Researcher: The target is a type II toxin-antitoxin system HicB family antitoxin from Chloroflexota: MQDTLHFHIERFDDDGVYYVVSGVEIALTTDGETLEEALRNLREAVELYFEGDNLPKLPKIEVNIEVTAEYA

The starting binder is a nanobody, numbered sequentially along its chain: QVQLVESGGGLVQAGGSLRLSCAASGRTSSLRVMGWFRQAPGKEREFVAAIISKSDNTYYADSVKGRFTISRDNAKNTVYLQMNSLKPEDTAVYYCAATKRHAIIVDVAEYYDYWGQGTQVTVSS

Computed backbone of the complex, before any changes:
């Protein structure tokens, strides 16, 4: 695994605004009603995922955001 | 508040296929992840596959990638596991699991709050 983890964020608004974050290299998902909430949940989840490891430094997180557009 | 019922297990020869179903009922609208775990005799329960609500992103254990496919029919709150190219090592009780949590390590059973009773899959050599 490289020093960088990749995540995808998708935005949905079919039932109110909602964001889902999914990891590429690790099986981790978070969500929130705002982008800030989803990213905060992401940072916390990554910290927990590596808590028991002897890593000198947590991996860099890169996030790709996809926004779903719909005709109303 | 959520009930999960598995079906589709059985006996099959190596190289064969089975399709498992997991029907979710009750207060299912806020489920975030549904997935499958399995437990062989004398072994710990292990992750098989999961699907993420809304995004339909999927995750698989390395031992099943390319052979198993998880899918979902949200209209029925049903998750499927298509198991192809079955091996004797796939013999286990398969459990459906689900969670409403907002942050999940998908392959860790502790994060799943709802569990089915399991369905037996037996792959003969």
């Amino acid at each position: 695994m490289q020093d960088t983890l990749h995540f995808h964020i998708e935005r949905f608004d079919d039932d109110g605004v909602y964001y889902v974050v999914s990891g590429v290299e690790i099986a981790l998902t978070t969500d929130g009603e705002t982008l800030e909430e989803a990213l905060r949940n992401l940072r916390e989840a990554v910290e927990l995922y590596f808590e028991g490891d002897n890593l000198p430094k947590l991996p860099k997180i890169e996030v790709n955001i996809e926004v779903t557009a719909e005709y109303a | 508040q959520v009930q999960l019922v598995e079906s589709g297990g059985g006996l099959v020869q190596a190289g064969g296929s089975l399709r498992l179903s997991c029907a979710a009922s009750g207060r299912t609208s806020s489920l975030r992840v549904m997935g499958w775990f399995r437990q062989a005799p004398g072994k710990e329960r292990e992750f098989v596959a999961a699907i993420i609500s809304k995004s339909d992103n999927t995750y698989y254990a390395d031992s099943v990638k390319g052979r198993f496919t998880i899918s979902r029919d949200n209209a029925k709150n049903t998750v499927y596991l298509q198991m192809n190219s079955l091996k004797p090592e796939d013999t286990a009780v398969y459990y459906c699991a689900a969670t409403k949590r907002h942050a999940i390590i998908v392959d860790v059973a502790e994060y799943y709050d709802y569990w089915g009773q399991g369905t037996q899959v037996t792959v003969s050599s």

Modeller: All structures and binding changes here are computed predictions, unconfirmed by measurement.

Researcher: Does K54T/V106S compromise binding relative to the starting design?

Modeller: Yes, predicted binding is far worse. At the start, binder K54 in CDR2 lies against target F12 and forms a salt bridge with target D14. Binder V106 in CDR3 touches target A27 and T29, sharing a backbone hydrogen bond with A27. The edited binder cannot be placed reliably, so its contacts are unknown, and neither edit can be blamed alone. The start remains the running best.

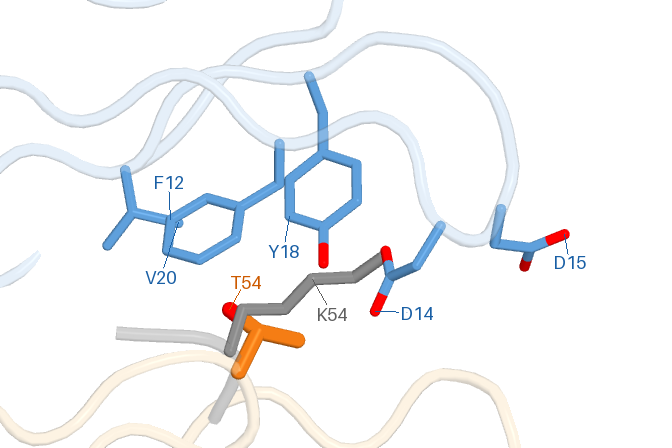
K54T is shown near target F12, D14, D15, Y18 and V20, with the old side chain gray, the new one orange and target residues blue. Each close-up shows one of several predicted models, with close polar atoms joined by dashes; the text counts only contacts that most of the models share.

Researcher: Tell me whether D107P affects how the binder binds the target.

Modeller: It seems to: predicted binding improves, and the edit is kept. The aspartate in CDR3 only grazes target A27, whereas proline rests against it, although binder V106 loses contact with target T29. A nonpolar ring may suit alanine's methyl group better than a carboxylate does.

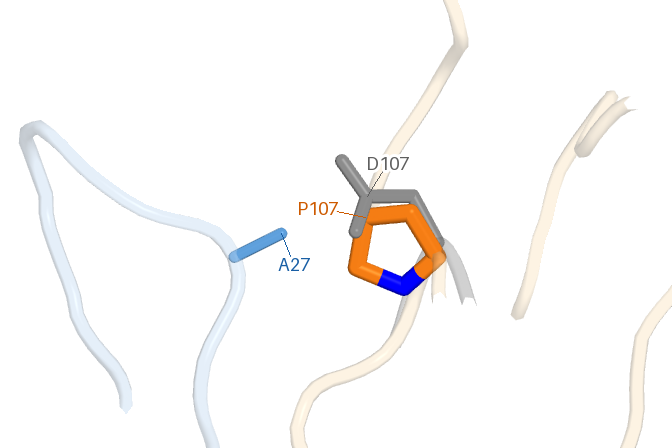
D107P is shown beside target A27.

Researcher: I104V: good idea or bad idea for binding?

Modeller: Good idea; computed affinity rises, so it carries forward. Both residues touch target T29 and hydrogen-bond to it backbone to backbone, while binder R32 in CDR1 loses its contacts with target Y18. These contacts don't explain the gain from a side chain one carbon smaller.

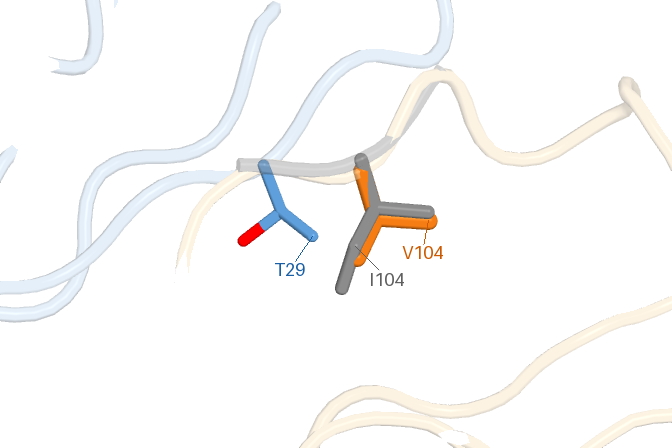
I104V is shown beside target T29.

Researcher: If you tried R101K, what outcome for binding would you anticipate?

Modeller: Essentially no predicted change, so R101 stays. Either positive side chain only brushes target D31, which suggests little role in the interface. Binder R32 loses its salt bridge to that aspartate at no evident cost.

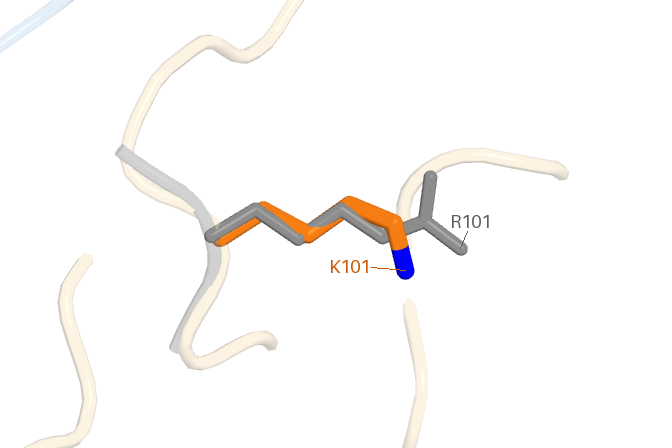
R101K is shown with no target residue close enough to draw.

Researcher: Does Y59V compromise binding relative to the running best?

Modeller: Yes, severely in the prediction, so Y59 stays. This CDR2 tyrosine hydrogen-bonds to the backbone of target G23 and leans on target A27. Valine keeps the A27 contact but has neither the reach nor the hydroxyl for that bond, which probably accounts for the loss.

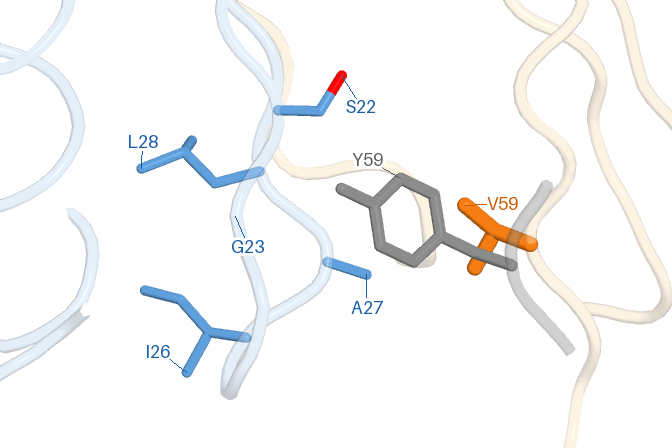
Y59V is shown with target S22, G23, I26, A27 and L28.

Researcher: Tell me whether A103I affects binding.

Modeller: It seems to: modelled binding improves, giving a new running best. Alanine touches only target T30, on a strand. Isoleucine keeps that contact and reaches N41, E44 and A45 on a target helix, so it plausibly fills space between strand and helix. Binder R32 also regains its hydrogen bond and packing with target Y18.

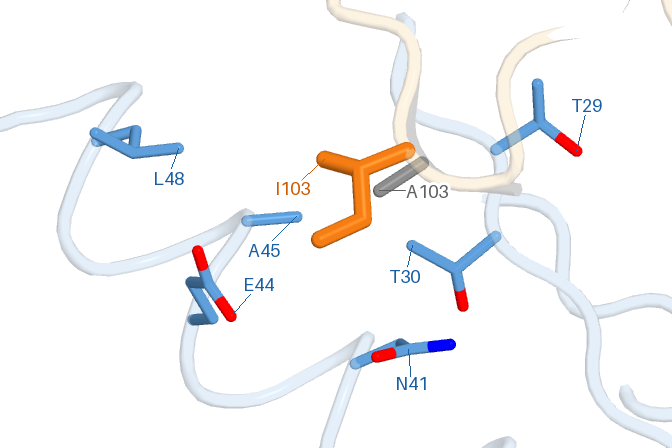
A103I is shown with target T29, T30, N41, E44, A45 and L48.

Researcher: Is N57H/Y59V a good or a bad idea for binding?

Modeller: Bad idea; predicted binding drops, and neither edit is kept. Histidine still touches target S22 but loses the asparagine's hydrogen bond to it, and valine again gives up the bond to target G23. Binder I105 also parts from target L48. The drop is smaller than with Y59V alone, but the running best has changed, so this doesn't show that histidine helps.

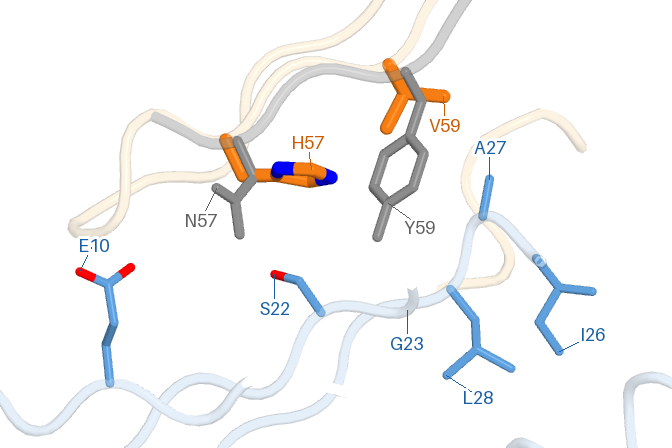
N57H/Y59V is shown with target E10, S22, G23, I26, A27 and L28.

Researcher: What would you anticipate from K100S/H102R?

Modeller: Essentially no change in computed binding, so the running best stands. Neither residue at binder position 100 makes lasting contact. Binder H102 lies against target D31 and hydrogen-bonds to it, including backbone to backbone. Arginine still touches D31 but trades those bonds for a backbone hydrogen bond to target T30 and salt bridges with target D31 and E37. Meanwhile binder R32 loses target Y18, and binder I103 loses target T30. The gains and losses may cancel.

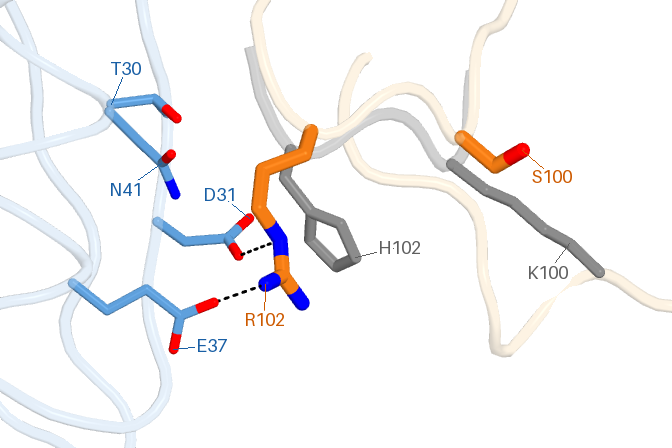
K100S/H102R is shown with target T30, D31, E37 and N41.

Researcher: Does K54P/V108R compromise binding?

Modeller: No, it's a predicted improvement, and both edits carry forward. Proline gives up the salt bridge to target D14 but sits against two target aromatic rings, F12 and Y18, where lysine touches only F12. Binder V108 has no stable contact, whereas the long arginine hydrogen-bonds to the backbone of target L48 and Y49. Binder R32 also gains contact with target V20 and loses its hydrogen bond to Y18. Either edit, or both, could supply the benefit.

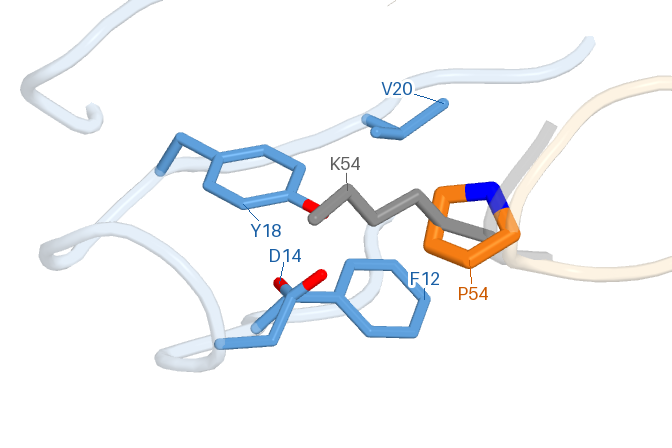
K54P is shown with target F12, D14, Y18 and V20.

Researcher: Tell me whether V104F affects binding.

Modeller: It seems to: modelled binding weakens sharply, so V104 stays. Phenylalanine keeps the backbone bond and packing with target T29. Elsewhere, binder S55 and R108 gain packing against target F12 and Y49 respectively, while binder R32 and V106 lose target V20 and L28. That exchange doesn't readily explain so large a drop, though the ring may be too bulky here.

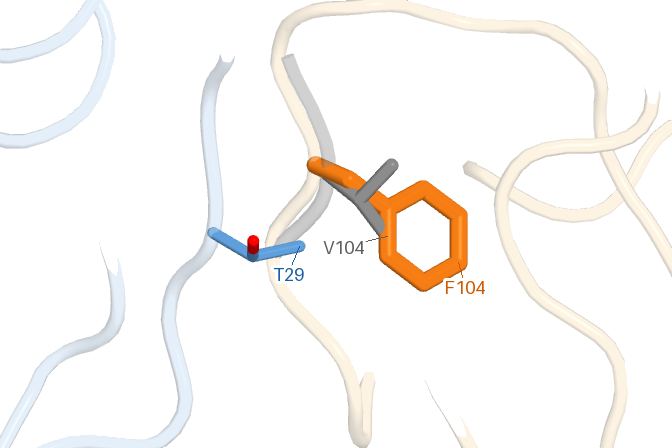
V104F is shown beside target T29.

Researcher: H102Y/V104T: good idea or bad idea?

Modeller: Bad idea; expected affinity falls, and both are dropped. Tyrosine keeps the backbone pairing with target D31 and adds a backbone bond to target T30 and contact with target N41, but loses histidine's other D31 contacts. Threonine, shaped like valine but polar, keeps the backbone bond to target T29 without the packing. Binder S55, R108 and R32 change contacts as in the previous trial. The cost can't be assigned to one edit.

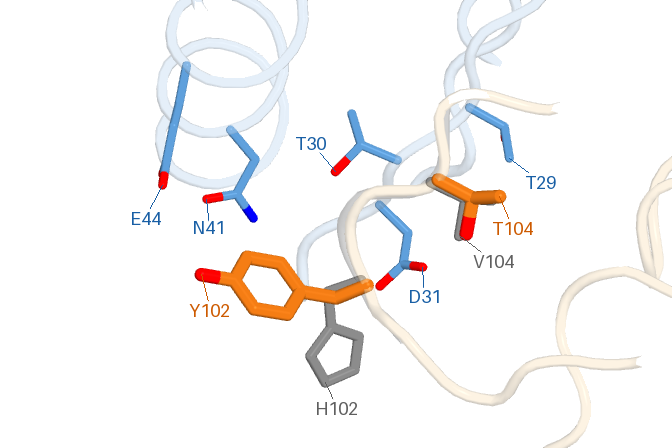
H102Y/V104T is shown with target T29, T30, D31, N41 and E44.

Researcher: If you tried I103D, what would you anticipate?

Modeller: A large decline in predicted binding, so I103 stays. Aspartate still touches target T30 and N41 but loses E44 and A45. It probably suffers both from filling less space and from bringing negative charge near target D31 and E44. Binder R32 also stops packing against target V20 and D31, as does binder V106 against target L28.

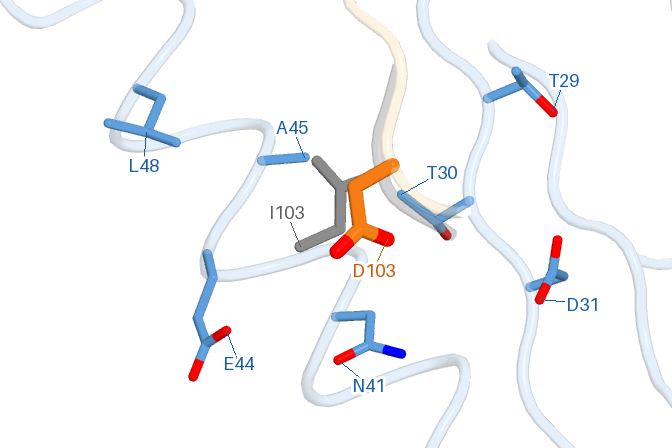
I103D is shown with target T29, T30, D31, N41, E44, A45 and L48.

Researcher: Does Y59L compromise binding relative to the running best?

Modeller: Yes, computed binding weakens, and the edit is discarded. Leucine touches target A27 but loses tyrosine's packing and hydrogen bond with target G23. Binder R108 gains packing with target Y49, and binder R32 loses target V20. As with valine, nonpolar contact with A27 alone seems insufficient.

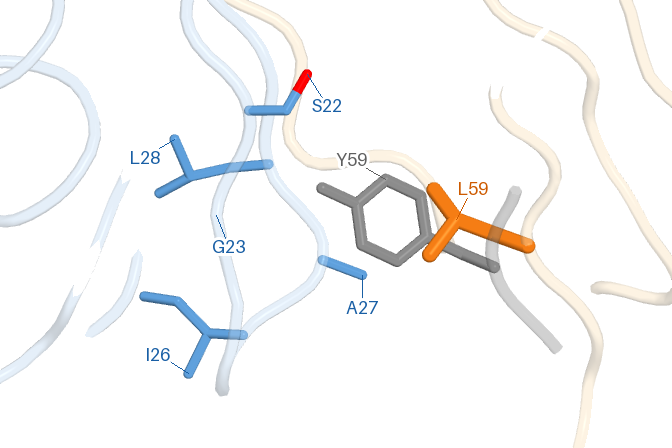
Y59L is shown with target S22, G23, I26, A27 and L28.

Researcher: Tell me whether P54E affects binding.

Modeller: It seems to: predicted binding weakens, so P54 stays. Glutamate keeps the contacts with target F12 and Y18 but puts a negative charge close to target D14, the original lysine's salt-bridge partner. Repulsion is a likely cause, though binder R32 also loses target V20.

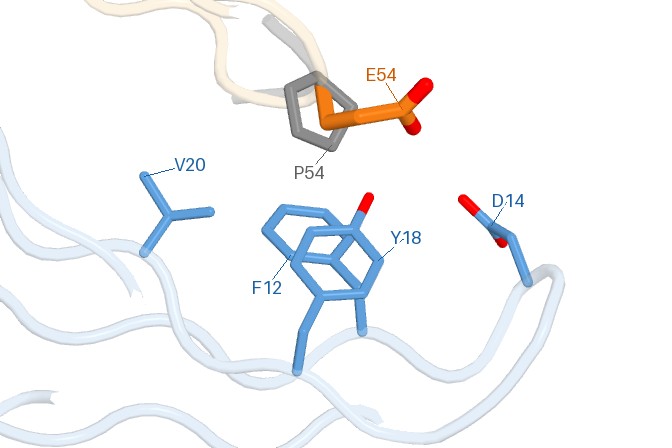
P54E is shown with target F12, D14, Y18 and V20.

Researcher: Is Y59F/I103F a good or a bad idea?

Modeller: Bad idea; modelled binding drops steeply, and neither is kept. Without its hydroxyl, binder residue 59 retains target A27 but loses target G23. At binder position 103, the ring keeps target T30 and A45 and reaches L48, but loses N41 and E44. Binder S55 gains target F12, while binder R32 loses packing with target V20 and D31. The missing hydroxyl, the added bulk or both may be responsible.

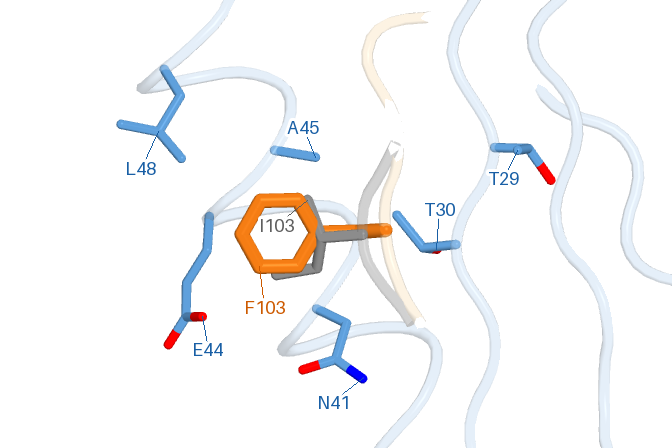
I103F is shown with target T29, T30, N41, E44, A45 and L48.

Researcher: What outcome would you anticipate for P107D?

Modeller: Essentially no predicted change, so P107 stays. The restored aspartate only skims target A27, but binder V106 regains target T29 and binder R108 settles against target Y49, which may compensate. Proline's earlier advantage apparently depends on the surrounding sequence.

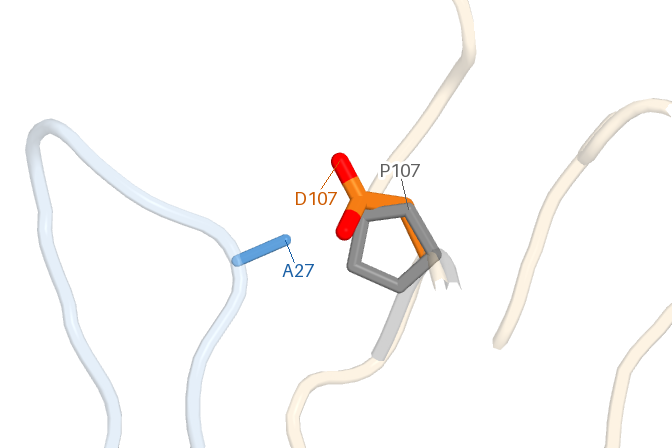
P107D is shown beside target A27.

Researcher: Which design is best overall?

Modeller: The one carrying K54P/A103I/I104V/D107P/V108R, which has a confidently modelled interface and is predicted to bind far better than the start: QVQLVESGGGLVQAGGSLRLSCAASGRTSSLRVMGWFRQAPGKEREFVAAIISPSDNTYYADSVKGRFTISRDNAKNTVYLQMNSLKPEDTAVYYCAATKRHIVIVPRAEYYDYWGQGTQVTVSS

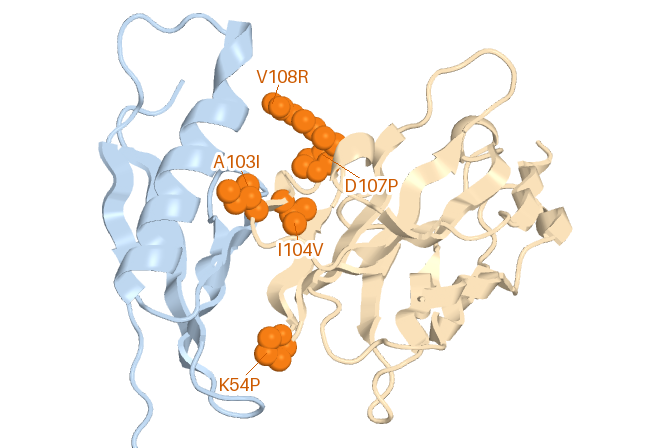
The whole final complex is shown with the target pale blue, the binder pale orange and side chains that differ from the start as orange spheres.

Researcher: What does this target want from a binder?

Modeller: The predictions favor a CDR3 running alongside the target's strand, with binder H102, V104 and V106 pairing backbones with target D31, T29 and A27. At binder position 103 they favor isoleucine, which reaches the target helix, over alanine or aspartate. At 104 they favor compact valine over isoleucine or phenylalanine. Binder I105 and R108 engage target L48 and Y49, while binder position 107 ultimately accepts proline or aspartate.

In CDR2, they favor tyrosine at 59 for its hydrogen bond to target G23, beside binder N57 bonding to target S22. Binder P54 suits target F12 and Y18, though its gain over lysine appears only together with R108. The predictions argue against acidic side chains at binder positions 54 and 103, a bulky ring at 104, and replacements at 59 that lose the hydrogen bond.